# Editing a nanobody against DNA polymerase III subunit delta

The target is DNA polymerase III subunit delta from Alphaproteobacteria, possibly a single domain of it.

Target sequence: MSELFSLVAELRRPRLLIRAARAGLQEYNRNRDLKRLTRLADAPSPDRALRLLIEEEARIEATRKAGEAGYSLSRHIELLIAMMGELRLLPRPNGA

Starting nanobody, numbered sequentially like the target: DVQLVESGGGLVQPGGSLRLSCAYSGSTSSISSMDWYRQAPGKERELVAGIQLQNSGGADSTNYADSVKGRFTISRDSAKNTVYLQMNSLKPEDTAVYYCNALLARDTSFAVYWGQGTQVTVSS

Co-folded model of the target and the binder:
Amino acid sequence: MSELFSLVAELRRPRLLIRAARAGLQEYNRNRDLKRLTRLADAPSPDRALRLLIEEEARIEATRKAGEAGYSLSRHIELLIAMMGELRLLPRPNGA
Amino acid sequence: DVQLVESGGGLVQPGGSLRLSCAYSGSTSSISSMDWYRQAPGKERELVAGIQLQNSGGADSTNYADSVKGRFTISRDSAKNTVYLQMNSLKPEDTAVYYCNALLARDTSFAVYWGQGTQVTVSS
Repeated sequence: MSELFSLVAELRRPRLLIRAARAGLQEYNRNRDLKRLTRLADAPSPDRALRLLIEEEARIEATRKAGEAGYSLSRHIELLIAMMGELRLLPRPNGA
Repeated sequence: DVQLVESGGGLVQPGGSLRLSCAYSGSTSSISSMDWYRQAPGKERELVAGIQLQNSGGADSTNYADSVKGRFTISRDSAKNTVYLQMNSLKPEDTAVYYCNALLARDTSFAVYWGQGTQVTVSS
């Protein structure tokens, strides 16, 4: 639980990506969007979803930093949107 | 850092009303959205209502769980740094601890903060 909050809190991404993801968050629908983003048949729990999203976001971030031609800005923003959406669904740890 | 304090919970009869408050303080300019969640005994925490704050002059947008649409209203008073959840036509199934939460979107990062929760009990 707190591991995921820490992992996300350590992420640093360009300002325009964060601003775009914030703007897109209001239209995020986990039941519609997570199947595509996680490649699962159904929307997983927020904990499971975040773990998958963090892994995929790290992979696409590496392609952005390397300047690879296959980098997709729209996919990167969608991943960040979903991470924001799922992060706010995680319950607060007791005693934390 | 942001601190969130919920208040306004209590015991109410079915059909009654309550207004919950979530007062926020600290580094509040980065708050992107605020949500109300609830957790009934033995159940997972679920989203009740959310409000997306518009820092660039646009109107706030709101969303609701299907189970509360038409009965609950989320609103914001930015002068008081408070988000409200007006709960009308309360039912026993609305009994839960209600939590507010804030998503902060900073220049290059984002984070989530939670309040301590306030108990709402709907019972005859």

All structures and binding effects described here come from computation, not measurement.

## Trial 1: Ala105→Val

Ala105→Val gives a better binder, as predicted against the starting design. This CDR3 position rests against the target's Arg22 both before and after the edit. Valine's two extra methyl groups probably cover more of the arginine's nonpolar stem, although the binder's Leu103 loses its contact with the target's Met84. Val105 is carried forward.

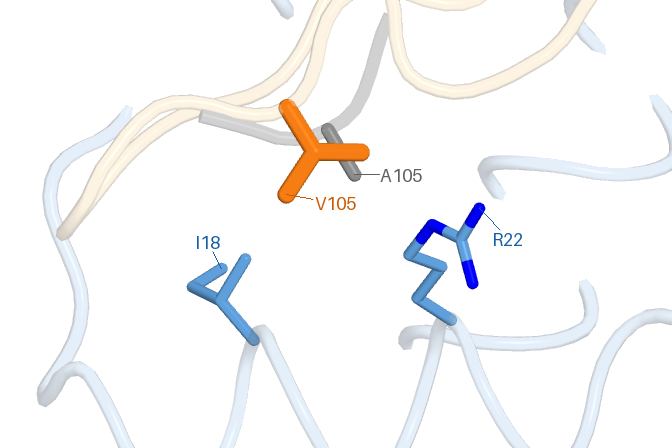
Ala105→Val near the target's Ile18 and Arg22, with the old side chain in gray, the new one in orange and target residues in blue. Dashes in these pictures mark polar contacts in a single prediction; the discussion ignores those that don't recur across predictions.

## Trial 2: Leu103→Ile

Leu103→Ile is classed as strongly affinity-reducing in the prediction. Leucine at this CDR3 position only grazes the target's Leu25, yet with isoleucine the model finds no reliable way to dock the binder. So light a contact does not explain the loss. Isoleucine branches closer to the backbone, which may disturb the shape of the loop. Leu103 stays.

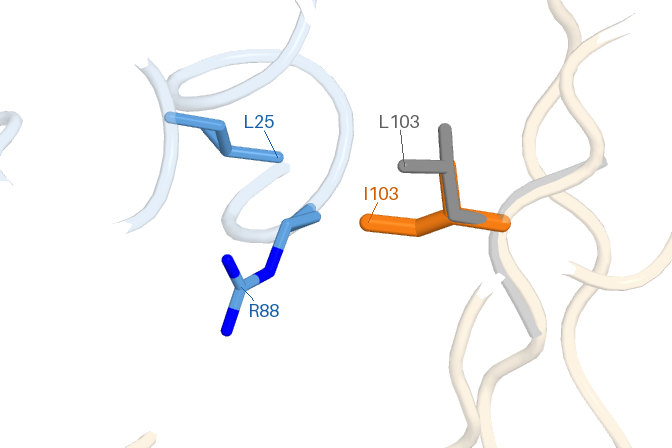
Leu103→Ile with the target's Leu25 and Arg88.

## Trial 3: Val105→Ile

In this model, Val105→Ile appears to leave the binder no better or worse than the best design so far. Isoleucine keeps the contact with the target's Arg22 and also reaches its Met84. The site seems to have room for another carbon without rewarding it, so valine remains.

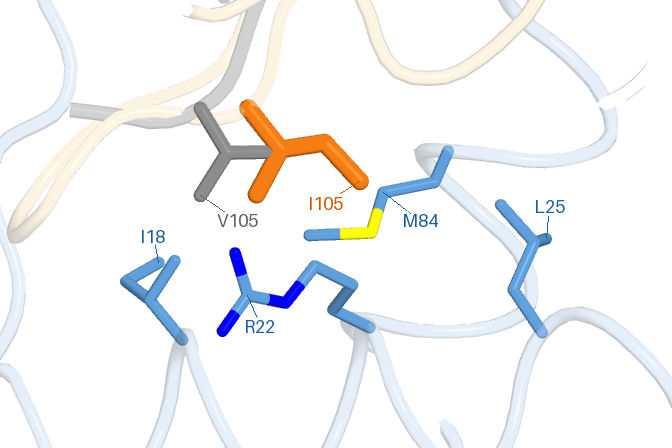
Val105→Ile among the target's Ile18, Arg22, Leu25 and Met84.

## Trial 4: Leu53→Arg + Gln54→Ser

The calculations indicate that Leu53→Arg + Gln54→Ser favors complex formation. Neither original CDR2 residue has a lasting contact with the target. Afterward, the backbone of Arg53 hydrogen-bonds to the target's Arg22, and Ser54 brushes the same residue.

Because the bond comes from the main chain, the benefit may lie in how the loop sits more than in the added charge. The two edits cannot be credited separately, and both are carried forward.

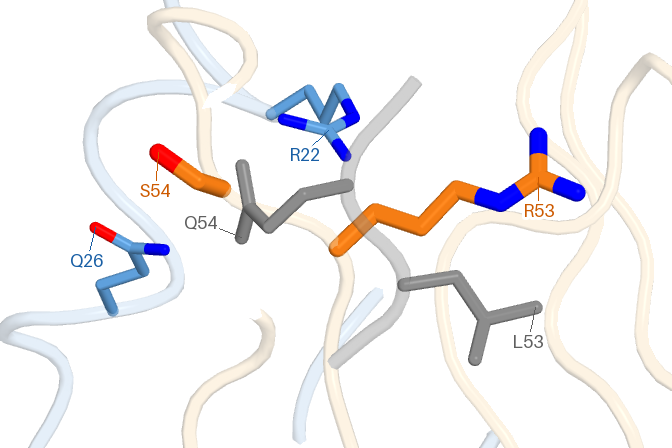
Leu53→Arg + Gln54→Ser near the target's Arg22 and Gln26, with the old binder laid onto the new pose.

## Trial 5: Asp107→Asn + Ala111→Asn

Asp107→Asn + Ala111→Asn moves predicted binding neither up nor down. In CDR3, Asp107 forms a salt bridge with the target's Arg15, whereas the neutral asparagine simply lies against it. Position 111 touches the target's Ala9 with either side chain, and the binder's Asn55 gains a contact with the target's Arg22. The salt bridge may be worth little, or the other changes may offset its loss. Neither edit is kept.

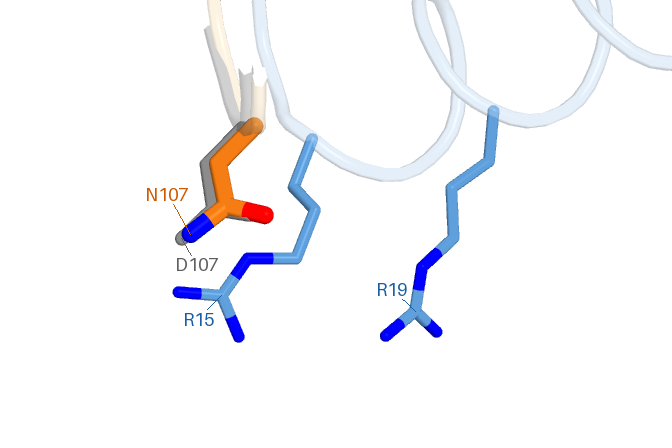
Asp107→Asn beside the target's Arg15 and Arg19.

## Trial 6: Thr108→Ser + Phe110→Ile

With Thr108→Ser + Phe110→Ile, predicted binding is greatly diminished, and no dependable complex emerges. In the best design so far, CDR3's Thr108 leans on the target's Arg13 and shares a backbone hydrogen bond with it. Phe110 nestles among the target's Val8, Ile18, Met83, Met84 and Leu87.

Isoleucine probably cannot fill this hydrophobic pocket as a broad aromatic ring does, though the loss of threonine's methyl group could also matter. Both edits are dropped.

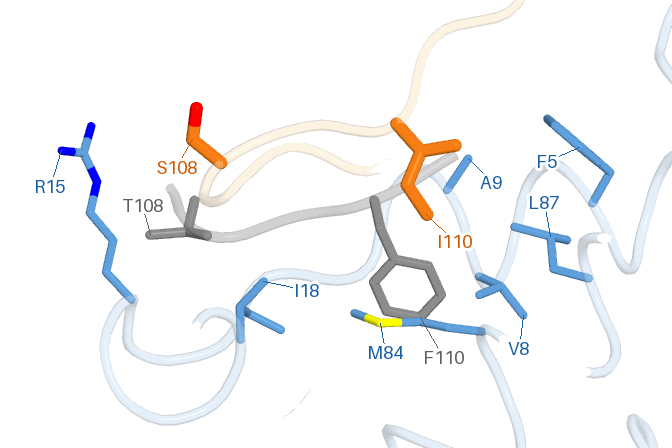
Thr108→Ser + Phe110→Ile with target residues including Val8, Arg15, Ile18, Met84 and Leu87.

## Trial 7: Val112→Arg

Val112→Arg gives a worse binder in the prediction. This CDR3 valine sits against the target's Phe5, Leu87 and Arg88. Arginine keeps those contacts, reaches Leu90, and hydrogen-bonds to the target backbone at Leu87, Arg88 and Leu90.

Elsewhere, the binder's Asn101 loses its hydrogen bond to the target's Arg88 backbone, and the binder's Trp114 loses contact with the target's Phe5. The new bonds may not repay these losses and the cost of placing a charge in a largely nonpolar spot. Val112 stays.

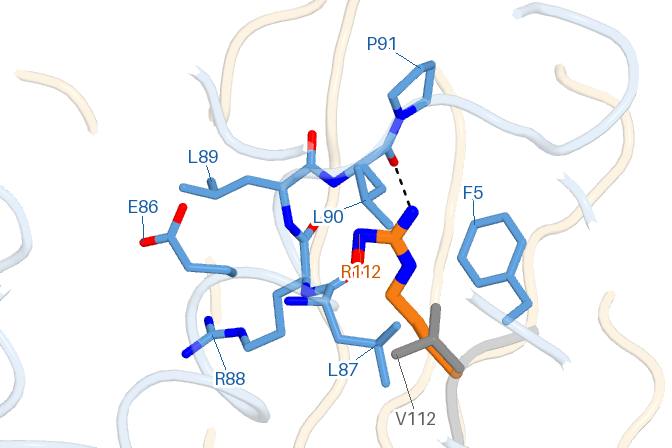
Val112→Arg beside the target's Phe5 and the stretch from Glu86 to Pro91.

## Trial 8: Asn55→Tyr + Leu103→Val

The model classes Asn55→Tyr + Leu103→Val as strongly affinity-reducing and cannot place the variant with confidence. Beforehand, Asn55 in CDR2 touches the target's Ala23 and hydrogen-bonds to its Gln26, while Leu103 by now rests on the target's Arg88. Valine branches near the backbone, like the isoleucine of trial 2, which makes it a plausible cause. The bulky tyrosine cannot be ruled out, however, and neither edit is kept.

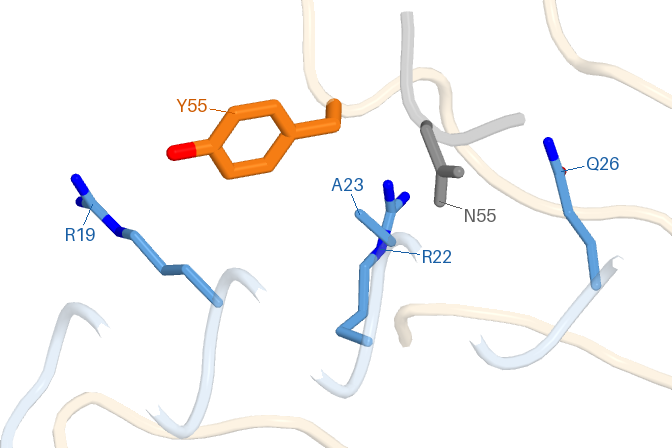
Asn55→Tyr near the target's Arg19, Arg22, Ala23 and Gln26.

## Trial 9: Val105→Lys

In this model, Val105→Lys appears to leave the binder far worse at binding the target. Valine at this stage touches both Arg22 and Met84 of the target, while the lysine variant has no convincing bound arrangement. A positive charge between an arginine and a methionine is likely to be both repelled and poorly hydrated. Val105 is retained.

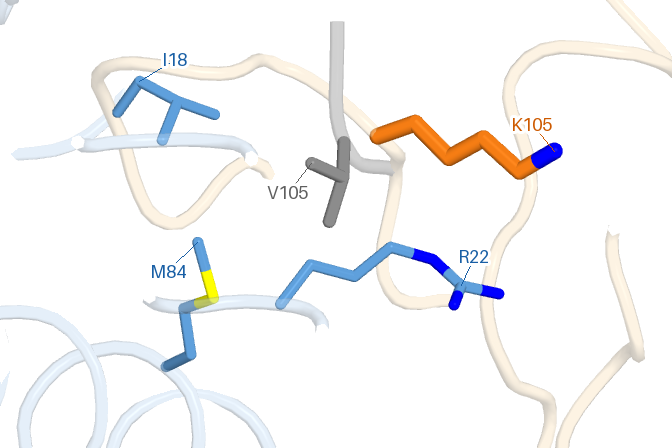
Val105→Lys with the target's Ile18, Arg22 and Met84, the variant laid onto the earlier design's pose.

## Trial 10: Leu103→Ile + Val112→Ile

The calculations indicate that Leu103→Ile + Val112→Ile strongly disfavors complex formation. The original residues both contact the target's Arg88, and Val112 also meets its Phe5 and Leu87. The variant does not dock reliably. Since Leu103→Ile alone had the same effect in trial 2, this says little about isoleucine at 112. Both edits are discarded.

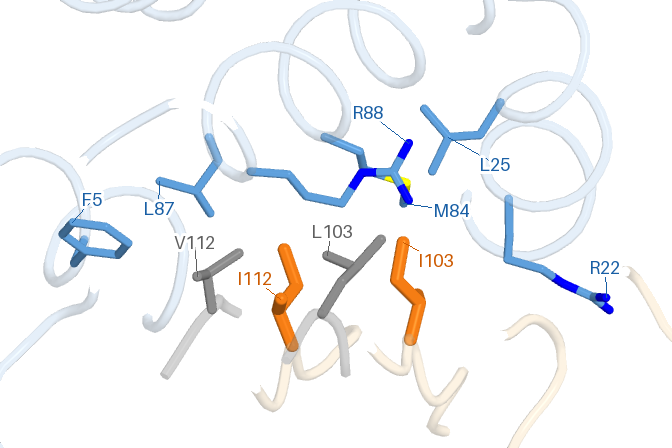
Leu103→Ile + Val112→Ile with target residues including Phe5, Leu25, Leu87 and Arg88.

## Trial 11: Phe110→Leu

Phe110→Leu sends predicted binding sharply downward. The ring's contacts with the target's Val8, Ile18, Met83, Met84 and Leu87 give way to an uncertain placement of the whole binder. This time the position is changed alone, and hydrophobicity is evidently not enough: the pocket seems to need the ring's size and flat shape. Phe110 stays.

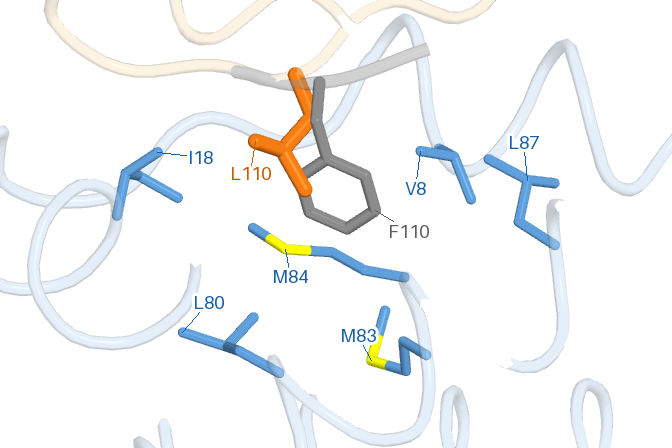
Phe110→Leu among the target's Val8, Ile18, Leu80, Met83, Met84 and Leu87.

## Trial 12: Ser54→Asp

With Ser54→Asp, predicted binding is preserved. This CDR2 serine only skims the target's Arg22, and aspartate makes no persistent contact, while the binder's Val105 slips away from the target's Met84. An acidic residue might seem attractive near an arginine, but no salt bridge forms. Ser54 remains.

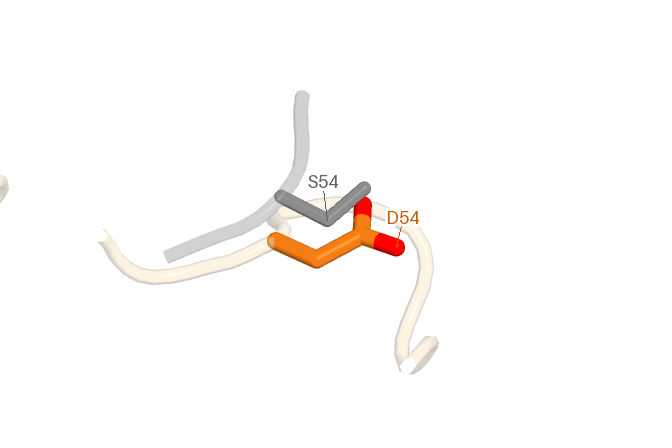
Ser54→Asp, with the old binder laid onto the new pose and no target residue close enough to be drawn.

## Trial 13: Ser30→Gly + Gln52→Val

Ser30→Gly + Gln52→Val gives a binder predicted to be better. Position 30 in CDR1 stays clear of the target either way. In CDR2, Gln52 makes only glancing contact with the target's Arg88, whereas Val52 settles against its Leu25 and Gln26.

The binder's Ser33 and Asn55 gain contacts with the target's Arg88 and Arg22, respectively, and the backbone of its Ala59 hydrogen-bonds to the target's Gln26. The binder's Arg45 loses touch with the target's Pro91, as does Val112 with Arg88. A compact nonpolar residue may seat CDR2 more snugly, but glycine's flexibility could contribute too. Both edits are carried forward.

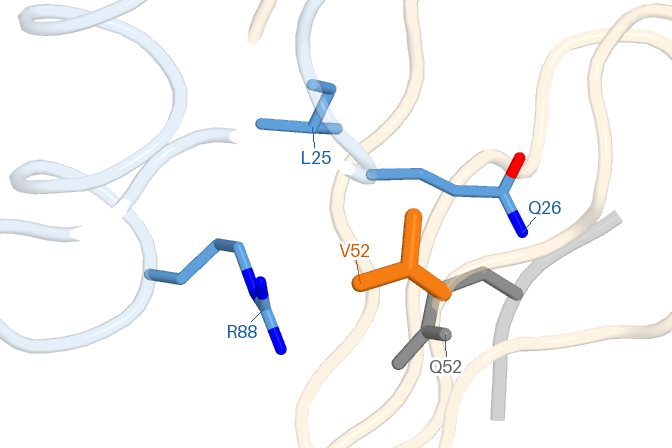
Gln52→Val with the target's Leu25, Gln26 and Arg88.

## Trial 14: Ser33→Ala

Ser33→Ala is classed as affinity-enhancing in the prediction. This CDR1 serine touches and hydrogen-bonds to the target's Arg88, and alanine keeps only the packing. In the framework, Arg45, Tyr99 and Trp114 pick up contacts with the target's Pro91, Arg92 and Pro93, respectively.

The hydroxyl may be dispensable because the binder's Asp35 already offers Arg88 a salt bridge, and removing it may allow a closer fit. Ala33 joins the best design so far.

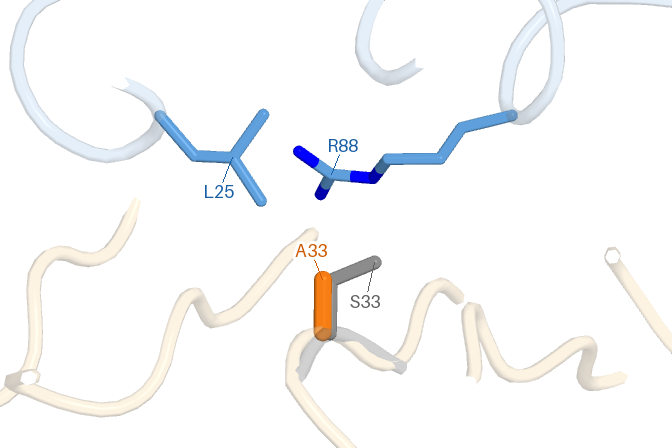
Ser33→Ala near the target's Leu25 and Arg88.

## Trial 15: Asn55→Glu + Ser56→Thr

In this model, Asn55→Glu + Ser56→Thr appears to make little difference to binding. Glu55 keeps asparagine's contacts with the target's Arg22 and Ala23 and adds a salt bridge to Arg22. Its CDR2 neighbor at 56 stays off the target in both forms. The ion pair may earn only about what it costs to strip water from the charges. Neither edit is kept.

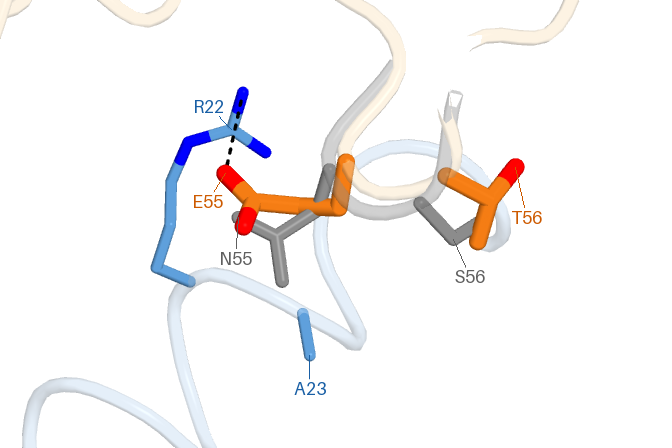
Asn55→Glu + Ser56→Thr near the target's Arg22 and Ala23.

## Trial 16: Ala33→Glu

The calculations indicate that Ala33→Glu strongly disfavors complex formation. Where alanine rests on the target's Arg88, glutamate forms a salt bridge, and the binder's Thr108 gains a contact with the target's Arg13. However, the binder's Val52 comes away from the target's Leu25 and Gln26, and its Arg53 loses the backbone bond to the target's Arg22. The longer, charged side chain probably pushes CDR2 out of place. Ala33 stays.

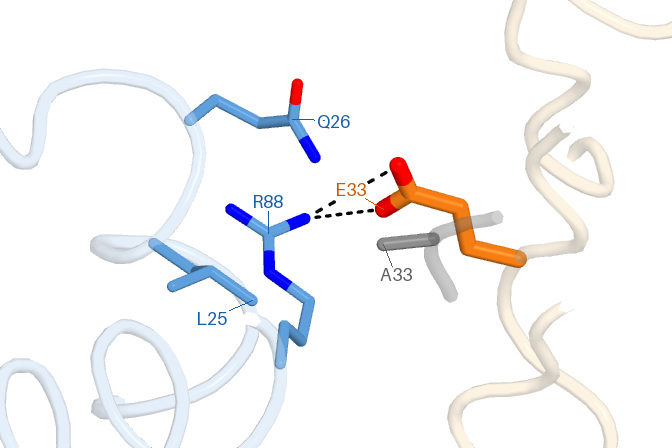
Ala33→Glu with the target's Leu25, Gln26 and Arg88.

## The final design

The best design overall is that of trial 14, carrying Ser30→Gly + Ser33→Ala + Gln52→Val + Leu53→Arg + Gln54→Ser + Ala105→Val. It is predicted to bind far better than the start, and its interface is modelled with confidence.

Final sequence: DVQLVESGGGLVQPGGSLRLSCAYSGSTSGISAMDWYRQAPGKERELVAGIVRSNSGGADSTNYADSVKGRFTISRDSAKNTVYLQMNSLKPEDTAVYYCNALLVRDTSFAVYWGQGTQVTVSS

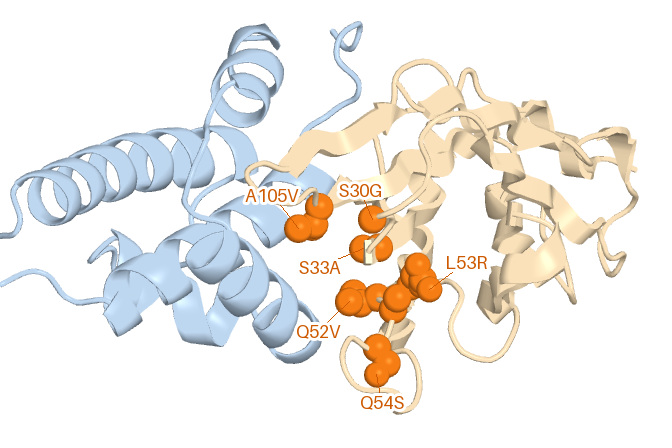
The final complex, with the target in pale blue, the binder in pale orange and the side chains that differ from the start as orange spheres.

## What this target wants from a binder

The predictions favor a nonpolar core in CDR3. That means the ring of Phe110 in the target's pocket around Ile18, Met84 and Leu87, leucine at 103, valine or isoleucine at 105, and valine over arginine at 112.

Around the target's Arg88, they favor a small alanine at binder position 33, alongside the untested polar contacts of Asp35, Tyr37 and Asn101. In CDR2, the favored designs lay Val52 against the target's Leu25 and Gln26 and make backbone hydrogen bonds to its Arg22 and Gln26, though these features arrive through paired edits.

The predictions argue against an aliphatic residue at 110, branching near the backbone at 103, lysine at 105 and glutamate at 33. Although the target surface is rich in arginine, none of the variants that add an acidic residue improves predicted binding. Close fit appears to count for more here than extra salt bridges or side-chain hydrogen bonds.